# Mutating an antibody Fv against a cyanobacterial acetyltransferase

The surface covered by this antibody was mostly helical, with a short loop at one edge, and mixed hydrophobic side chains with charged and polar ones. The target was an acetyltransferase from Cyanobacteriota, possibly just one domain of it.

Target: MANSDNATPDTNDITPQDVADTIEELQQYRERLLNETLNTAQRAKMKKSAVLKKLEPELERIDAILEQLRNRQAELTQNN

Starting Fv: VH: QVQLVQSGAEVKKPGASVKVSCKASGYTFELYFMHWVRQAPGQGLEWMGEIFPLNDETNYNEKFKSRVTMTRDTSTSTVYMELSSLRSEDTAVYYCARYDFALNSMLWGQGTTVTVSS VL: DIQMTQSPSSLSASVGDRVTITCRASQGVLFMLAWYQQKPGKAPKLLIYSADKLETGVPSRFSGSGSGTDFTFTISSLQPEDIATYYCQQSFGFPFTFGQGTKLEIK

This is the structural model for those sequences.
Amino acid sequence: MANSDNATPDTNDITPQDVADTIEELQQYRERLLNETLNTAQRAKMKKSAVLKKLEPELERIDAILEQLRNRQAELTQNN
Amino acid sequence: QVQLVQSGAEVKKPGASVKVSCKASGYTFELYFMHWVRQAPGQGLEWMGEIFPLNDETNYNEKFKSRVTMTRDTSTSTVYMELSSLRSEDTAVYYCARYDFALNSMLWGQGTTVTVSS
Amino acid sequence: DIQMTQSPSSLSASVGDRVTITCRASQGVLFMLAWYQQKPGKAPKLLIYSADKLETGVPSRFSGSGSGTDFTFTISSLQPEDIATYYCQQSFGFPFTFGQGTKLEIK
Repeated sequence: MANSDNATPDTNDITPQDVADTIEELQQYRERLLNETLNTAQRAKMKKSAVLKKLEPELERIDAILEQLRNRQAELTQNN
Repeated sequence: QVQLVQSGAEVKKPGASVKVSCKASGYTFELYFMHWVRQAPGQGLEWMGEIFPLNDETNYNEKFKSRVTMTRDTSTSTVYMELSSLRSEDTAVYYCARYDFALNSMLWGQGTTVTVSS
Repeated sequence: DIQMTQSPSSLSASVGDRVTITCRASQGVLFMLAWYQQKPGKAPKLLIYSADKLETGVPSRFSGSGSGTDFTFTISSLQPEDIATYYCQQSFGFPFTFGQGTKLEIK
């Protein structure tokens, strides 16, 4: 596949792949946050629902960002 | 290599405004939050807020919300922080910082000194 | 706001000493805590992320531990270039907040 990443400042030309990579990175972060939170709850013998409640604001922030990234991804692929 | 290069030092009088720039390179500018943190002389670090350059959405520390505005110019990969109604206690070094999701932490610009004096 | 309290505010130690700095959060921040080093006239530099992970290129004499509300930062054998102020920072809740800093000097 030919690579056309010739934007010198790498800032004005978002590609679908850039957005996809960012989505994947943020999804991996979200999964790590959930897994480490649940592992902490298990070790402390705490209810998972109570610990997840404390995490909820950060999960909501992450999900809002993911929604915006997915919308941008859809925009970048629509007129193909 | 991520680089954040900020504008030069500013001297202002009380009641004025200051606008500090932060030019980013080495990553896809629109896809990562940019944060602003300040440090008064001899004091600690204080988070001022963030902007998501993709859509210009901001989230400000309530302490500054009535006086701070963060904007960006995607064509130049630059974020701006403007602080209005300056007081002497706003004398500080102002940092931009790119938030790194993998590290839950910030990668910092060099800082811009703003001095507010009569 | 989640208040971050560092101890001590300053300390003096000799080259080779083990140095320990603590950071306490007013509410739990899970693992979302970073440690920064700031030398005079410079921007903060990340040393430890996610409470106990060493940033790439940072010497292994630096370490972190803890979770929830109580965190510890350690320099196992102090070197002359470690003169700096050290800050913890939580990224669990807004506004992000920093400890007040610990100024480290070499005797």

All structures and binding outcomes here were computed from modelled interfaces, not measured. HC and LC mark the antibody's heavy and light chains, each numbered sequentially; unprefixed residues belong to the target. The parent means the best design so far.

## 1. CDR-H1 and CDR-L1

The variant with HC T28->S, HC F33->L and LC F31->Y was predicted to be affinity-enhancing and became the parent. The starting design had no reliable docking arrangement. Now LC Y31 rested against E36, HC S28 grazed I14 and D18, and HC L33 brushed R61 and I65. These modest contacts did not reveal which mutation mattered.

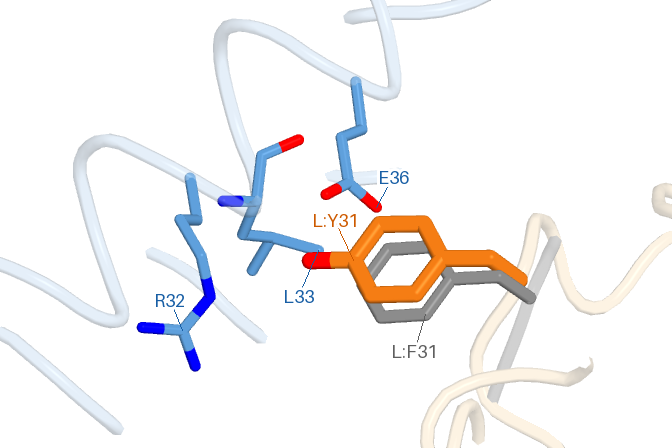
LC F31->Y beside R32, L33 and E36, with the old side chain gray, the new one orange and target residues blue. Each close-up shows one of several predicted models, with close polar atoms joined by dashes; only those that persist from model to model count as bonds in the text.

## 2. CDR-H3 and CDR-L3

Think of HC A102->E, HC N104->K and LC F96->L as a predicted downgrade to binding. HC A102 had made a backbone hydrogen bond to R32, HC N104 had packed and hydrogen-bonded with Y29, and LC F96 had lacked stable contacts. The variant could not be placed confidently, perhaps because two long, charged side chains fitted poorly there.

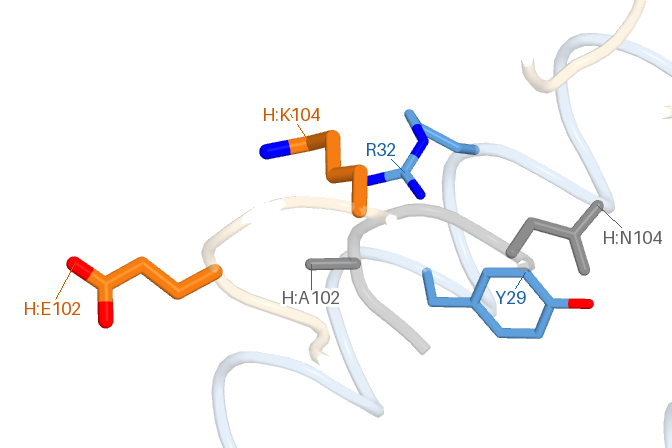
HC A102->E and HC N104->K near Y29 and R32, with the variant overlaid on the parent's pose.

## 3. CDR-H1 and CDR-L3

Under HC Y32->S and LC F92->N, the modelled interface became weaker. HC Y32 had packed and hydrogen-bonded with both T22 and E25; the much shorter serine held neither. LC N92 kept only a glancing contact with K54, where phenylalanine had also brushed L55 and E58. HC L31 lost L69, and new contacts with Q68 and E25 apparently did not compensate.

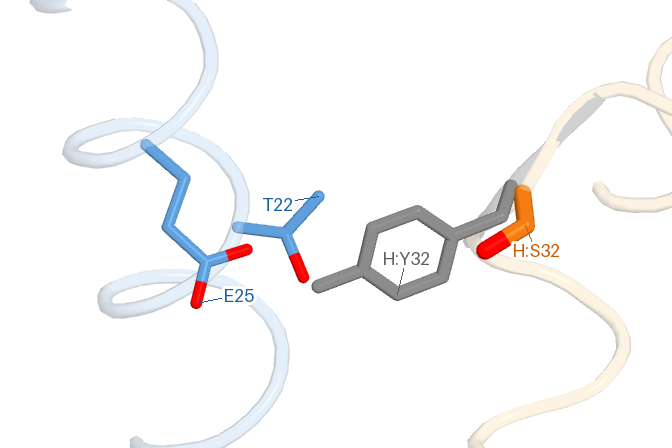
HC Y32->S beside T22 and E25.

## 4. CDR-H1 and CDR-H3

The variant with HC E30->W, HC Y32->H and HC A102->Y seemed, by prediction, to bind far less strongly than the parent. No dependable pose remained. The replaced residues had supplied, respectively, a salt bridge to R72, the hold on T22 and E25, and a backbone hydrogen bond to R32, so any could have been responsible.

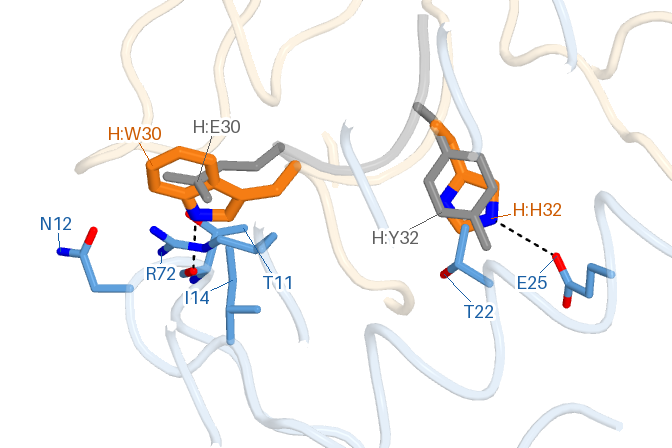
HC E30->W and HC Y32->H with T11, I14, T22, E25 and R72.

## 5. CDR-H3 and CDR-L1

In this binder, HC Y99->F with LC Y31->H boosted predicted binding, and both were carried forward. HC F99 packed against Y29, which the tyrosine had only skimmed; dropping the hydroxyl may have let the ring settle closer. LC H31 kept the E36 contact and added packing and a hydrogen bond with T37.

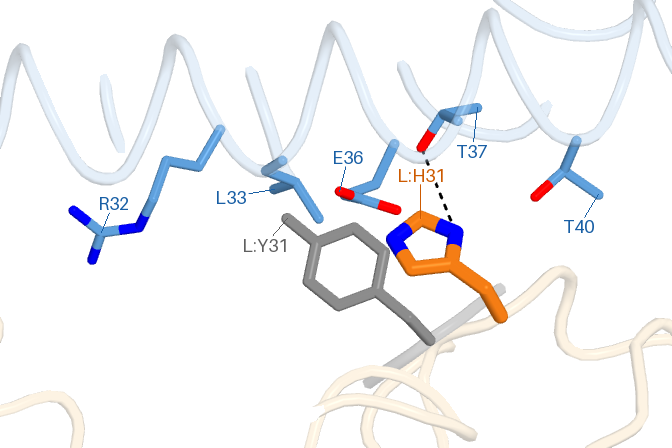
LC Y31->H near L33, E36, T37 and T40.

## 6. CDR-H1 and CDR-L3

In our computational screen, HC E30->L, LC G93->I and LC F94->L were together predicted to strengthen binding, giving a new parent. HC L30 traded the R72 salt bridge for packing on T11 and I14. LC I93 lightly reached K54 and E58, unlike glycine, and LC L94 retained the R61 contact.

The pose also shifted: HC N55 gained Q68, LC L30 replaced LC H31 against E36, and LC M32 and LC F92 lost E58 and K54, respectively. The benefit may have come from this overall reseating.

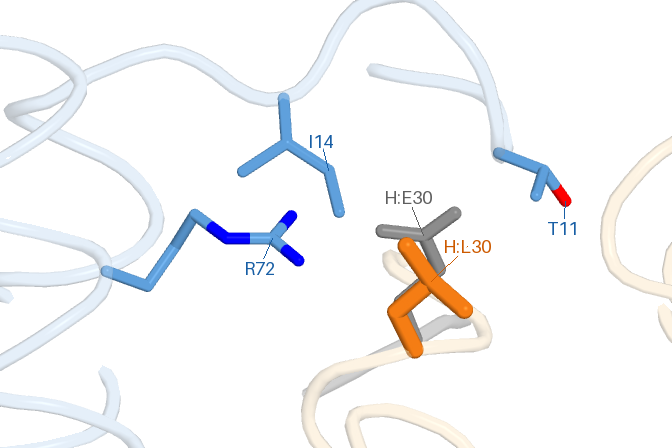
HC E30->L with T11, I14 and R72.

## 7. CDR-H2

The variant with HC E50->M and HC F52->Y came out as strongly affinity-lowering in the prediction. Methionine still touched R61 but could not replace glutamate's salt bridge. HC F52 had covered I65, Q68 and L69, whereas tyrosine kept only I65. HC L54 also lost L69, so both charge pairing and packing suffered.

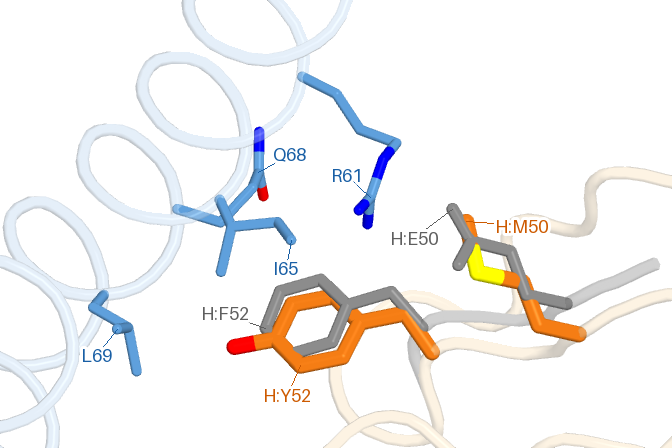
HC F52->Y and HC E50->M facing R61, I65, Q68 and L69.

## 8. CDR-H1, CDR-H2 and CDR-L1

HC F29->Y, HC L54->P and LC L30->E amounted to a large predicted downgrade. HC position 29 made no lasting contact either way. Proline gave up HC L54's packing on Q68, L69 and R72. LC E30 kept leucine's contacts with E36, T37 and T40 and hydrogen-bonded to T40, but put negative charge beside E36. Lost packing and repulsion plausibly outweighed the gains, which included LC H31 bonding to E36.

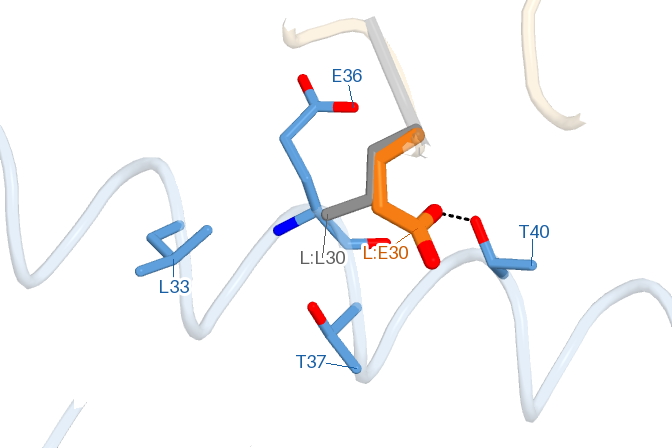
LC L30->E near L33, E36, T37 and T40.

## 9. CDR-H2 and CDR-L3

With HC E50->R, HC F52->L and LC F92->D, the computed interface became much weaker. A like-charge encounter replaced the R61 salt bridge, and HC L52 lost all of phenylalanine's packing. LC D92 left L33 and L55, making a backbone hydrogen bond to R61 instead. The pose moved, pulling LC L30 off E36 and LC M32 off Y29.

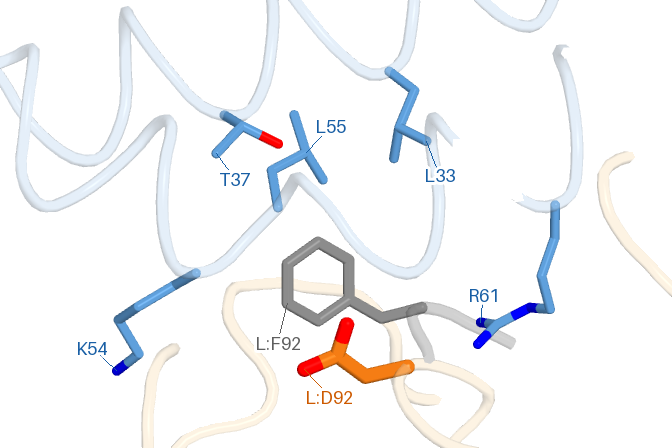
LC F92->D with L33, T37, K54, L55 and R61.

## 10. CDR-L1 and CDR-L3

It seemed from the modelling that the LC L30->A, LC F92->Y variant bound more strongly than the parent, which it replaced. LC Y92 preserved packing on L33 and L55 while adding packing and a hydrogen bond with T37. LC A30 kept E36 but released T37 and T40, possibly making room for the tyrosine hydroxyl. LC H31 also packed and hydrogen-bonded with E36.

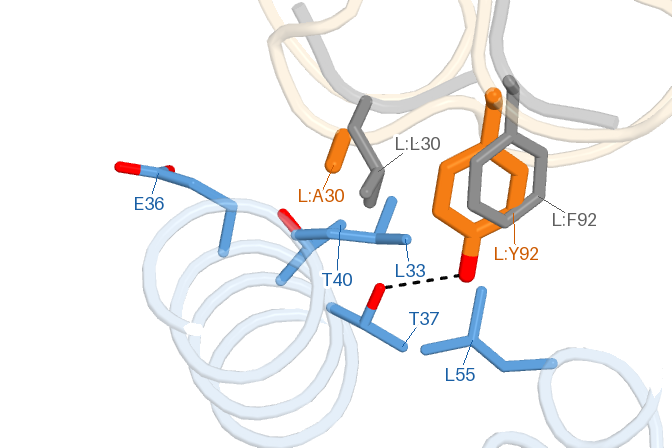
LC F92->Y and LC L30->A among L33, E36, T37, T40 and L55.

## 11. CDR-H1

Here, HC L31->R with HC Y32->Q sharply reduced predicted binding. HC L31 had nestled among I14, D18, V19, T22 and L69. Arginine formed salt bridges with D18 and E25 and hydrogen-bonded to T22, but abandoned the hydrophobic residues. HC Q32 lost tyrosine's contacts, and HC L54 lost Q68. The new charge pairs apparently could not repay those losses.

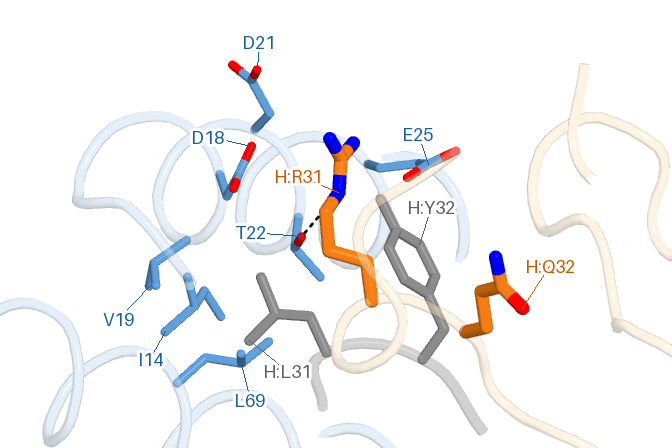
HC L31->R and HC Y32->Q near I14, D18, V19, T22, E25 and L69.

## 12. CDR-L1

LC H31->Y with LC M32->Q was predicted to leave binding about unchanged, so the parent stayed. LC Y31 still packed on E36, reached T40, and hydrogen-bonded to R43 instead of E36. LC Q32 kept methionine's packing on Y29 and L33, adding a hydrogen bond to Y29. Losses elsewhere, at E25, Y29 and E58, may have cancelled these gains.

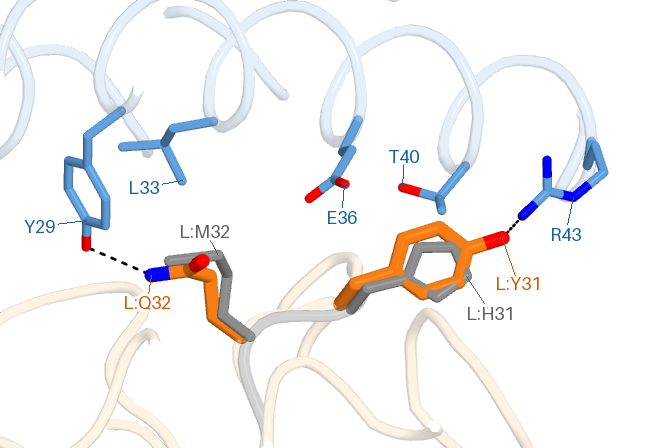
LC H31->Y and LC M32->Q beside Y29, L33, E36, T40 and R43.

## 13. CDR-H2 and CDR-L3

The variant with HC L54->Y, LC Y92->V and LC I93->P was computed to be affinity-lowering. HC Y54 kept Q68 and R72 but lost L69. The smaller LC V92 retained L33 while losing L55 and T37, hydrogen bond included. LC P93 touched E58 as isoleucine had, so the first two mutations were likelier causes.

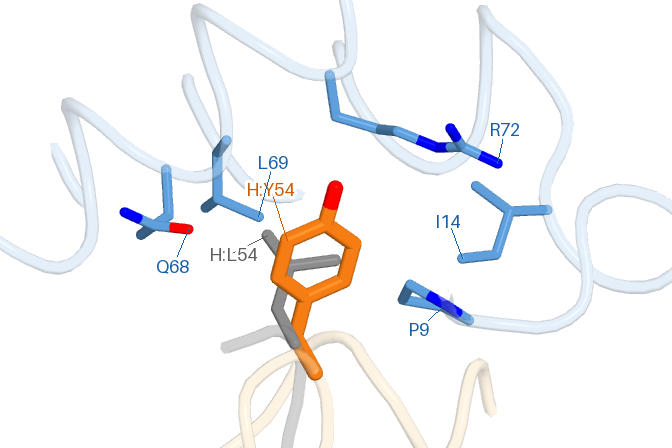
HC L54->Y with Q68, L69 and R72.

## 14. CDR-H2 and CDR-L1

Think of HC F52->Y, HC N55->S and LC H31->R as predicted to be roughly neutral; they were not kept. HC Y52 held I65 but lost L69, HC S55 retained Q68, and LC R31 packed on E36 without histidine's hydrogen bond. This tolerance of HC F52->Y suggested that HC E50->M drove the drop in variant 7, although the backgrounds differed.

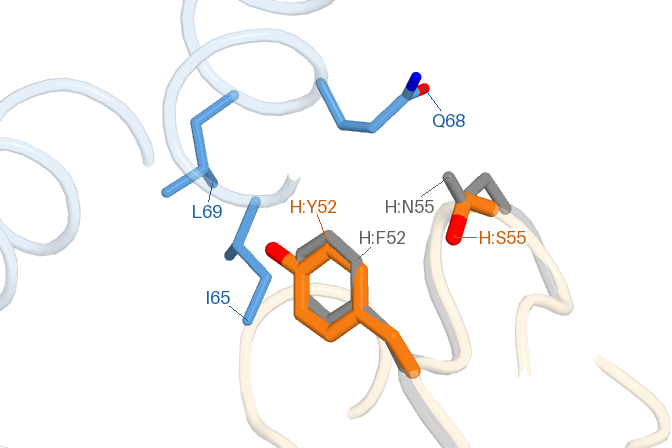
HC F52->Y and HC N55->S beside I65, Q68 and L69.

## 15. CDR-H2

Under HC N55->D and HC E57->N, the predicted interface became neither clearly stronger nor weaker, and the parent remained. Aspartate lay against Q68 as the similarly shaped asparagine had, and HC position 57 had no persistent contact either way.

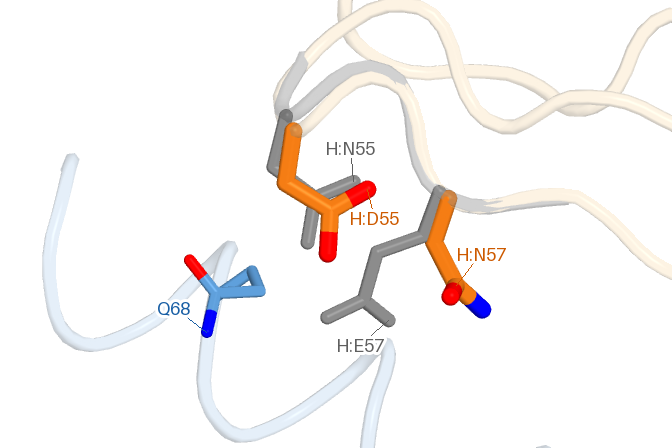
HC N55->D beside Q68.

## What the predictions favored

Variant 10 was best overall, with a confidently modelled interface and far better predicted binding than the start. It carried HC T28->S, E30->L, F33->L and Y99->F, plus LC L30->A, F31->H, F92->Y, G93->I and F94->L.

Final Fv: VH: QVQLVQSGAEVKKPGASVKVSCKASGYSFLLYLMHWVRQAPGQGLEWMGEIFPLNDETNYNEKFKSRVTMTRDTSTSTVYMELSSLRSEDTAVYYCARFDFALNSMLWGQGTTVTVSS VL: DIQMTQSPSSLSASVGDRVTITCRASQGVAHMLAWYQQKPGKAPKLLIYSADKLETGVPSRFSGSGSGTDFTFTISSLQPEDIATYYCQQSYILPFTFGQGTKLEIK

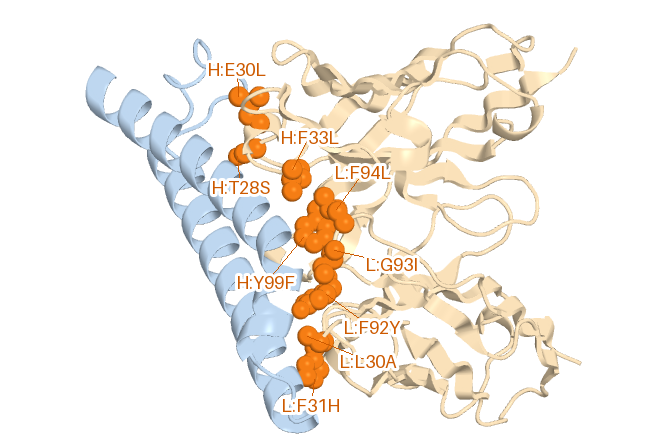
The final complex, with the target pale blue, the binder pale orange and side chains differing from the start as orange spheres.

Because mutations came in groups, individual preferences were inferences. The predictions favored leucines at HC 30, 31 and 54 against the patch around I14, V19 and L69, and an aromatic at HC 52 against I65. In the final model, HC F99, HC F101, HC N104 and LC M32 surrounded Y29.

The favored polar anchors were HC E50 paired with R61, and tyrosines that both packed and hydrogen-bonded: HC Y32 at T22 and E25, and LC Y92 at T37, beside L33 and L55. LC 31 and HC 55 tolerated several side chains.

The predictions argued against removing or reversing the HC E50 charge, replacing HC Y32 or HC L54, shrinking LC 92, enlarging HC A102, placing an acid beside E36, or trading hydrophobic packing for salt bridges at HC 31.